# Mutating a minibinder against an MmcQ/YjbR family protein

The target, an MmcQ/YjbR family DNA-binding protein from Bacteroidota: MTQDEAISYCESLPQSEASFPFDETTLVFKVANKLFAIFGINGENRMTLKFDPDELEQLKESEACITRTRYLSARHWASVTINELDNTHTGFAWINDSYNLVILTLPKKIQSNYPLLS

The starting minibinder, 64 residues long: LLELARAEGLPPPFAEFILEMAFEAEERGLSPAEAVLADFDEETREALKRLYPIYRAERRAAQQ

Folding the sequences together gives this model.
Amino acid sequence: MTQDEAISYCESLPQSEASFPFDETTLVFKVANKLFAIFGINGENRMTLKFDPDELEQLKESEACITRTRYLSARHWASVTINELDNTHTGFAWINDSYNLVILTLPKKIQSNYPLLS
Amino acid sequence: LLELARAEGLPPPFAEFILEMAFEAEERGLSPAEAVLADFDEETREALKRLYPIYRAERRAAQQ
């Protein structure tokens, strides 16, 4: 997986909104006014994603590509070094998981407007 | 607000972006804390909670 492939995939997701809100190098994706992916495009091949906290705890121990993020809850968020992914399927699956986790945090009335990714 | 964000250890553009997300959430009837701030670590969340009333007041004043 390349960073460009990951970015293009995030752009393709339903109701995804991309912006550069802080600087020229930090690309942010939102769905339903909530963050689901963050890319640093002027440096390393990294993406910051939301994870299930129990899964993330295990991934931090087993996956070299998982690193800490700044400002976001370390229990729920981590950075993925894209060029250290073992396979592309895992990278897209983690993007899907992040998107779905964000949708699941919404009030149920609002969730009905955002079908979960399969 | 910029000077206060720096005093809290937050880059001002970052603080403004997150506080605007919180403002938009509140305008839609959602809790800013649950809808937006819960995604952040404790230190950042507490700093944003201190800044949000100030940001909200300035934002509403600018709308008038």

The site combined strands and loops. Binder Leu10, Pro11, Phe14, Phe40, Asp41 and Thr44 gathered around target Tyr71, while binder Phe17 covered a nonpolar patch of target Pro21, Phe22, Val28 and Leu35. Binder Met21 lay against target Lys30, Lys34 and Leu35, and binder Asp39 formed a salt bridge with target Lys50. All structures, gains, losses and neutral effects described here were computed, not measured.

1. Once E34I and F40L were introduced together, binding was expected to decrease relative to the starting design, which remained the running best. Binder Phe40 had rested against target Tyr71 and Leu72, which leucine only grazed, and binder Ile34 lost glutamate's faint contact with target Lys34. Poorer packing was a plausible cause, although neither mutation was tested alone.

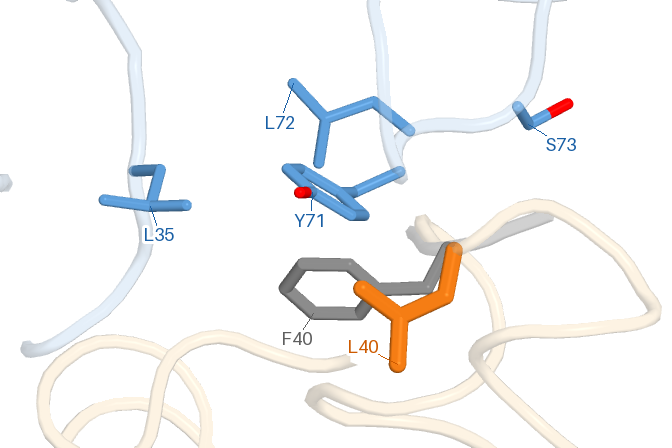
F40L beside target Leu35, Tyr71, Leu72 and Ser73, with the old side chain gray, the new one orange and target residues blue. Each close-up shows one of several predicted models, with close polar atoms joined by dashes; the text counts only contacts that most of the models share.

2. Judged against the running best, the E43R mutant's predicted hold was firmer, and the mutation was kept. Neither glutamate nor arginine at this helix 4 position made a lasting target contact. Elsewhere, binder Leu30 shifted from target Pro107 to Ala32, and binder Met21 left target Lys34, but the contacts did not clearly explain the gain.

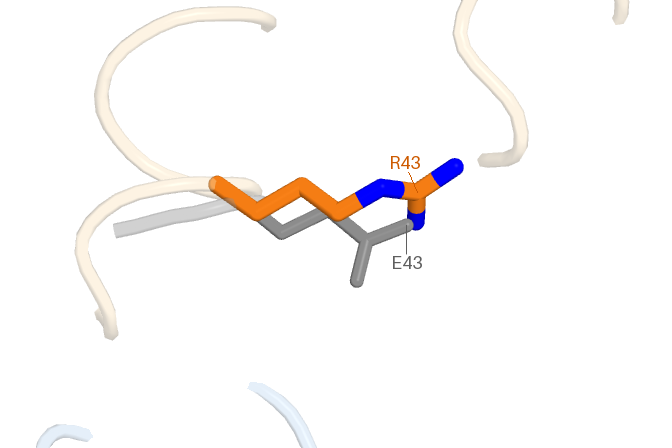
E43R, with no target residue close enough to be drawn.

3. With E24Q, predicted affinity stayed about where it was, so binder Glu24 was retained. Both side chains only brushed target Asn33 from helix 2, suggesting that the negative charge mattered little there.

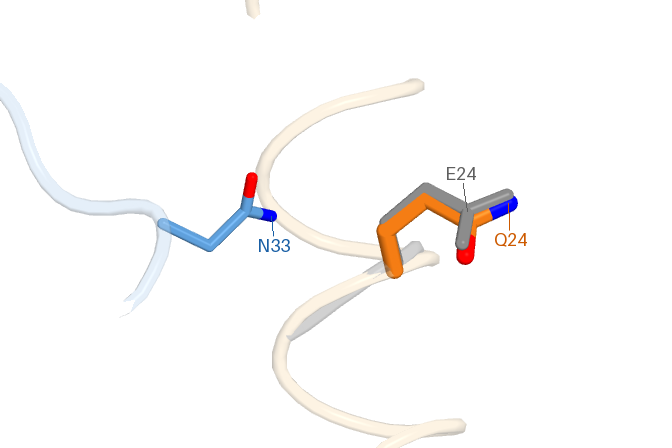
E24Q beside target Asn33.

4. The S31T mutant was predicted to bind better and became the running best. In this binder loop, serine had scarcely reached target Pro107, whereas threonine settled against target Lys34. Its extra methyl group may have suited the hydrocarbon part of the lysine. The gain came despite a lost hydrogen bond between binder Asp39 and target Trp77.

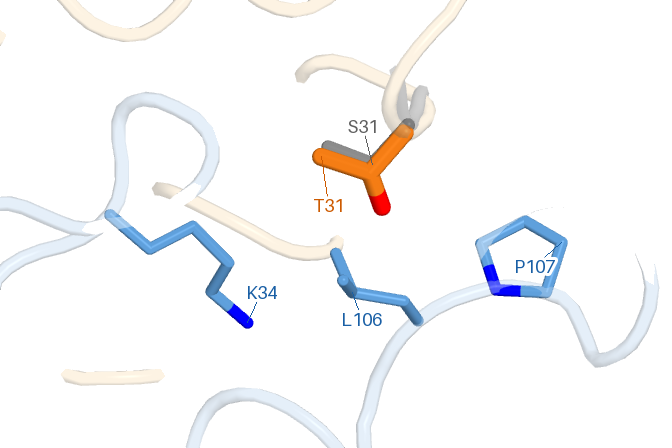
S31T with target Lys34, Leu106 and Pro107.

5. T44L, when placed in the running best, left computed binding roughly unchanged and was not kept. Leucine leaned on target Tyr71 from helix 4 as threonine had, while binder Phe40 lost its contact with that ring. Any benefit from the larger side chain may have been cancelled by that loss.

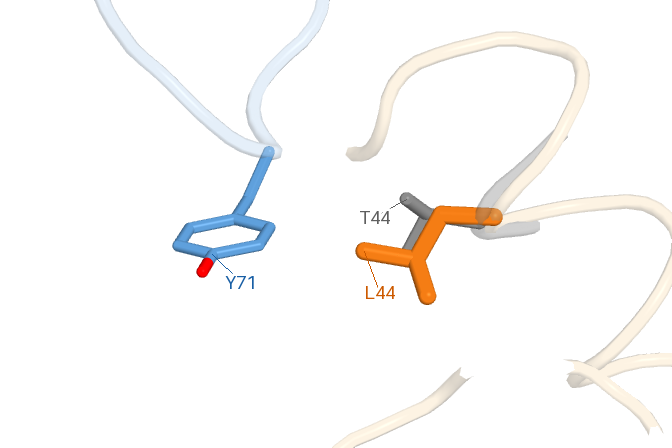
T44L beside target Tyr71.

6. With M21R, the modelled binder held the target far less firmly, and methionine stayed. From helix 2, it had fitted against target Lys30, Asn33 and Leu35. Arginine kept the backbone hydrogen bond to Asn33 and added a side-chain bond, but lost Leu35 and brought a positive charge close to Lys30. Repulsion and poorer nonpolar packing probably outweighed the new bond.

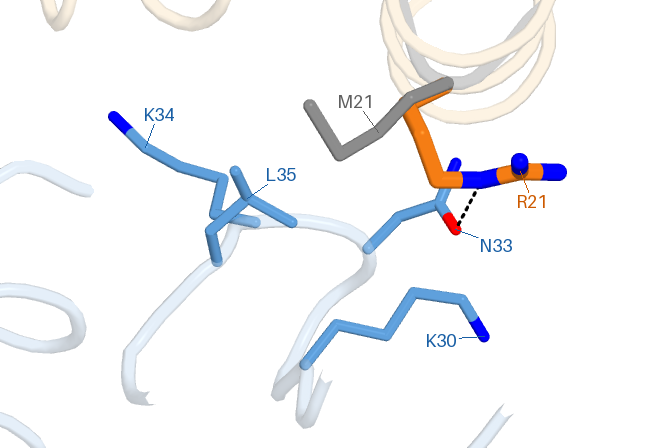
M21R with target Lys30, Asn33, Lys34 and Leu35.

7. Once E24D and D41Y were combined, binding was expected to decrease sharply, and both were dropped. Binder Asp24 still skimmed target Asn33. Binder Tyr41 preserved the loop's packing and backbone hydrogen bond with target Tyr71, although binder Thr44 lost contact with that residue. These small changes did not account for so large a drop.

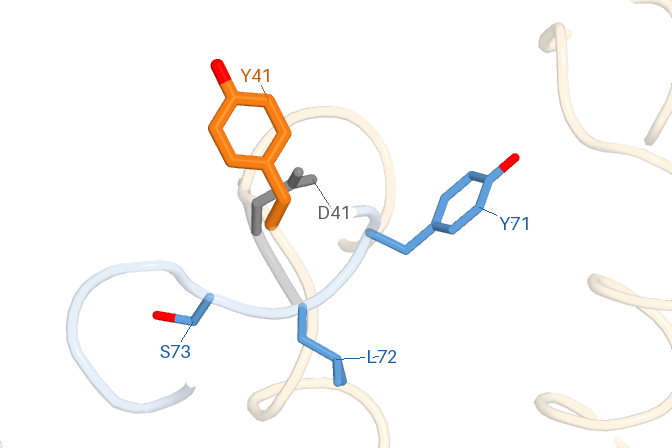
D41Y with target Tyr71, Leu72 and Ser73.

8. Against the running best, the F14L mutant had a firmer predicted hold, and it was carried forward. Leucine in helix 2 met target Phe22 and Tyr71 just as phenylalanine had, while binder Thr44 came away from Tyr71. A smaller nonpolar side chain may have fitted more comfortably against the rings, though no new contact showed why.

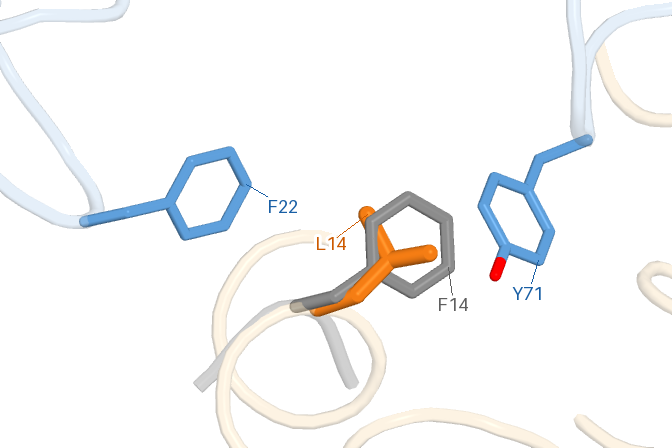
F14L with target Phe22 and Tyr71.

9. With L30Y and D41W, predicted affinity fell steeply, so neither was kept. Binder Tyr30 touched target Asn33 as well as leucine's partner, Ala32. Binder Trp41 kept the backbone hydrogen bond to target Tyr71, but packing against that ring disappeared at binder positions 10, 40 and 41. The bulky tryptophan may have disturbed this cluster, but either mutation could have caused the decline.

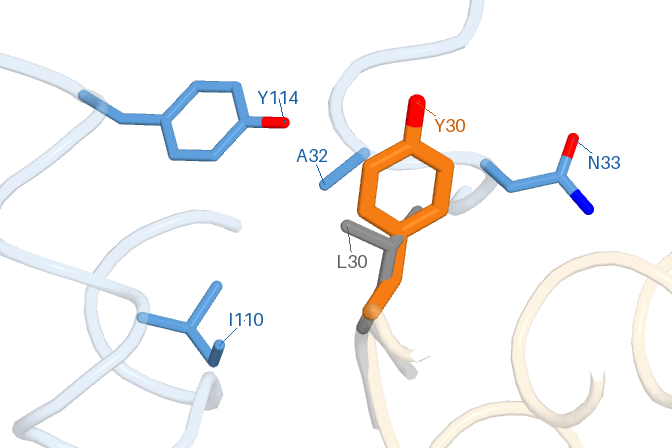
L30Y with target Ala32, Asn33, Ile110 and Tyr114.

10. The L30H mutant was predicted to bind far worse and was discarded. Histidine retained this loop position's contact with target Ala32 and added hydrogen bonds to the Ala32 backbone and to target Asn33. Polar groups must give up water to form such bonds, and here that cost may have exceeded the return.

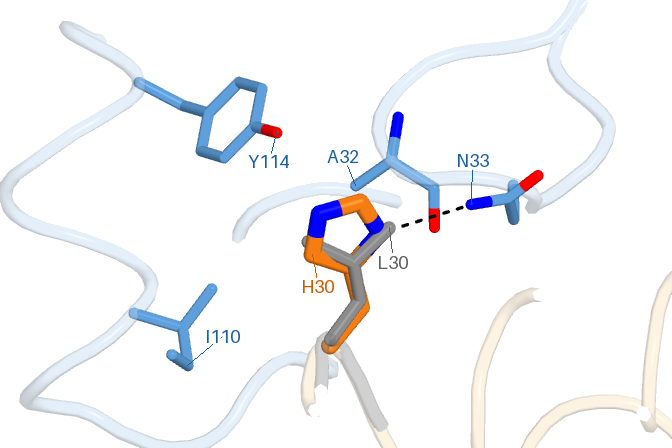
L30H with target Ala32, Asn33, Ile110 and Tyr114.

11. E24D and D39N, when placed in the running best, shifted computed binding very unfavorably and were not retained. Binder position 24 remained at the fringe of target Asn33. In helix 3, binder Asn39 kept the backbone bond to target Ser73 and hydrogen-bonded to target Lys50 and Trp77, but a neutral amide could not preserve the salt bridge. Binder Thr31 and Ala35 also lost their contacts with target Lys34. The missing charge was a likely cause, though this pair alone could not establish it.

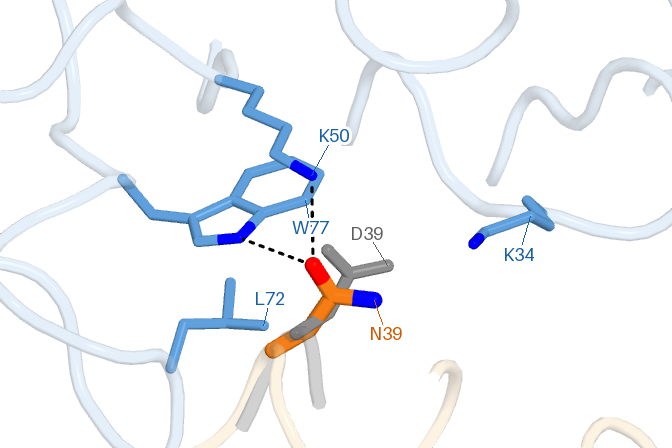
D39N with target Lys34, Lys50, Leu72 and Trp77.

12. With L30Q, the modelled binder held the target less firmly, and leucine stayed. Glutamine still met target Ala32 and gained a hydrogen bond to target Asn33, while binder Met21 lost its backbone bond to that residue. As with histidine, a polar group seemed a poor substitute for leucine's nonpolar surface.

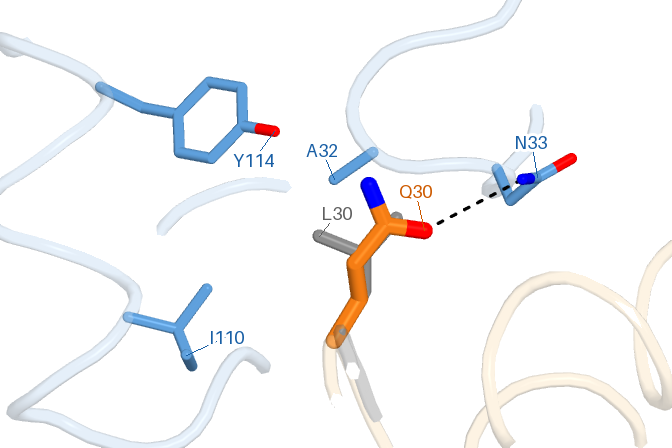
L30Q with target Ala32, Asn33, Ile110 and Tyr114.

13. Once E24D was tested alone, binding was expected to stay about level, and the running best was unchanged. The shorter acid made the same marginal contact with target Asn33. This pointed to D39N as the damaging mutation in mutant 11 and, less directly because the background differed, to D41Y in mutant 7.

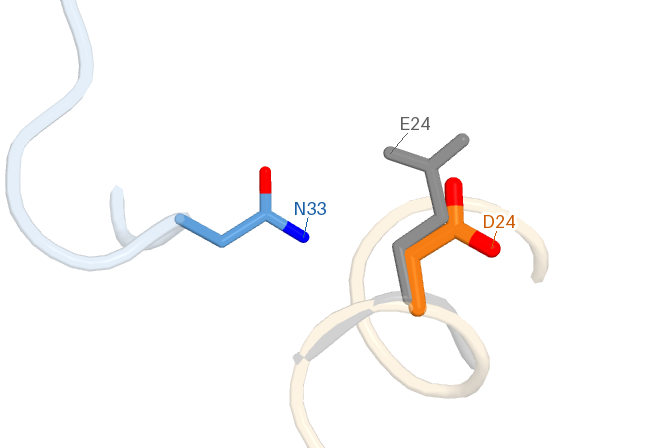
E24D beside target Asn33.

14. Judged against the running best, the V36Q mutant's predicted hold was far looser, and it was set aside. Valine in helix 3 had only grazed target Lys34, whereas glutamine hydrogen-bonded to the backbone of target Asn33. Binder Asp39 gained a bond to target Trp77, but binder Thr31 came off Lys34. Valine may have supported the local shape in a way the longer, polar side chain could not.

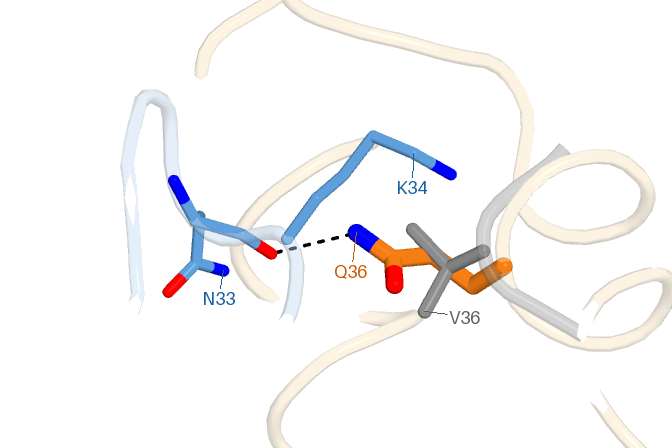
V36Q with target Asn33 and Lys34.

15. With A5I and A35N, predicted affinity rose, and both were kept. Binder position 5, in helix 1, made no persistent target contact before or after. In helix 3, binder Asn35 retained alanine's backbone bond to target Lys34 and added side-chain hydrogen bonds to that lysine and the backbone of target Thr105. Binder Asp39 gained a salt bridge with Lys34, binder Thr31 moved from Lys34 to target Leu106, and binder Leu14 left target Phe22. The richer polar network could explain the gain, but the mutations' contributions were not separated.

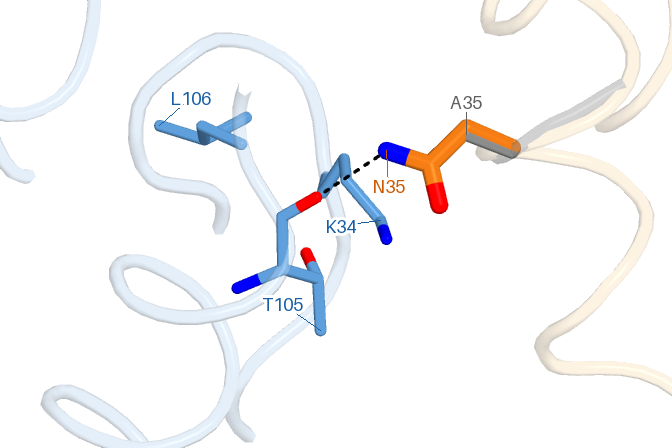
A35N with target Lys34, Thr105 and Leu106.

16. The L14R mutant was predicted to bind worse and was not kept. Arginine reached target Phe22 as well as leucine's partner, Tyr71. Binder Pro13 lost Phe22, while binder Phe40 gained target Leu35. Placing a charge in this largely nonpolar region probably cost more than the new contacts supplied.

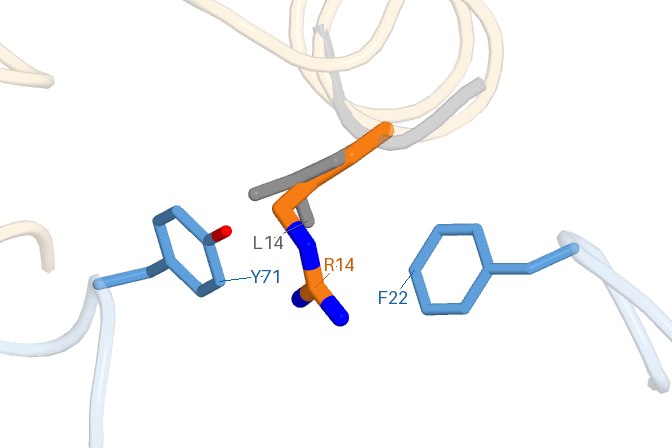
L14R with target Phe22 and Tyr71.

The best design overall was mutant 15, carrying A5I, F14L, S31T, A35N and E43R. It was predicted to bind far better than the start, with a confidently modelled interface.

Its sequence: LLELIRAEGLPPPLAEFILEMAFEAEERGLTPAENVLADFDERTREALKRLYPIYRAERRAAQQ

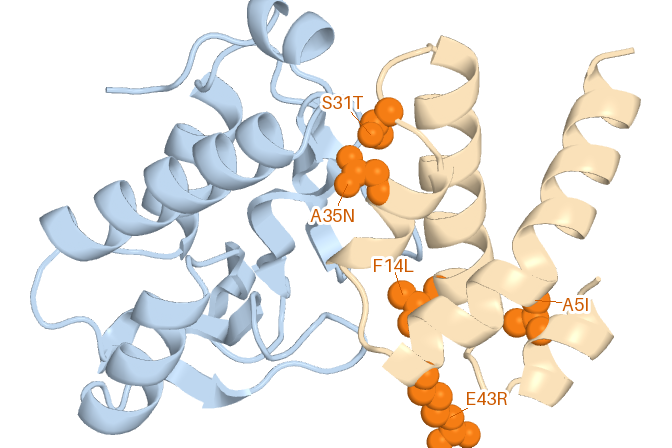
The final complex, with the target pale blue, the binder pale orange and side chains that differ from the start as orange spheres.

The predictions favored a binder that covered the target's nonpolar surface. Binder Leu10, Pro11, Leu14 and Phe40 surrounded target Tyr71, with binder Asp41 bonded to its backbone. Binder Pro13, Phe17 and Met21 extended the cover across target Phe22, Val28 and Leu35, although positions 10, 11, 13 and 17 were never varied. Leucine was the preferred side chain among those tried at binder positions 14 and 30, as were methionine at 21, threonine at 31 and valine at 36.

Near target Lys34 and Lys50, the predictions favored an acid at binder position 39 and a hydrogen-bonding asparagine at 35, the latter tested only alongside Ile5. Binder Arg43 helped without a steady contact, while positions 24 and 44 tolerated the mutations tried. The predictions argued against arginine at binder positions 14 and 21, polar replacements at 30 and 36, and probably large aromatics at 41. An added hydrogen bond was no guarantee of better predicted binding when it came at the expense of a nonpolar side chain or a salt bridge.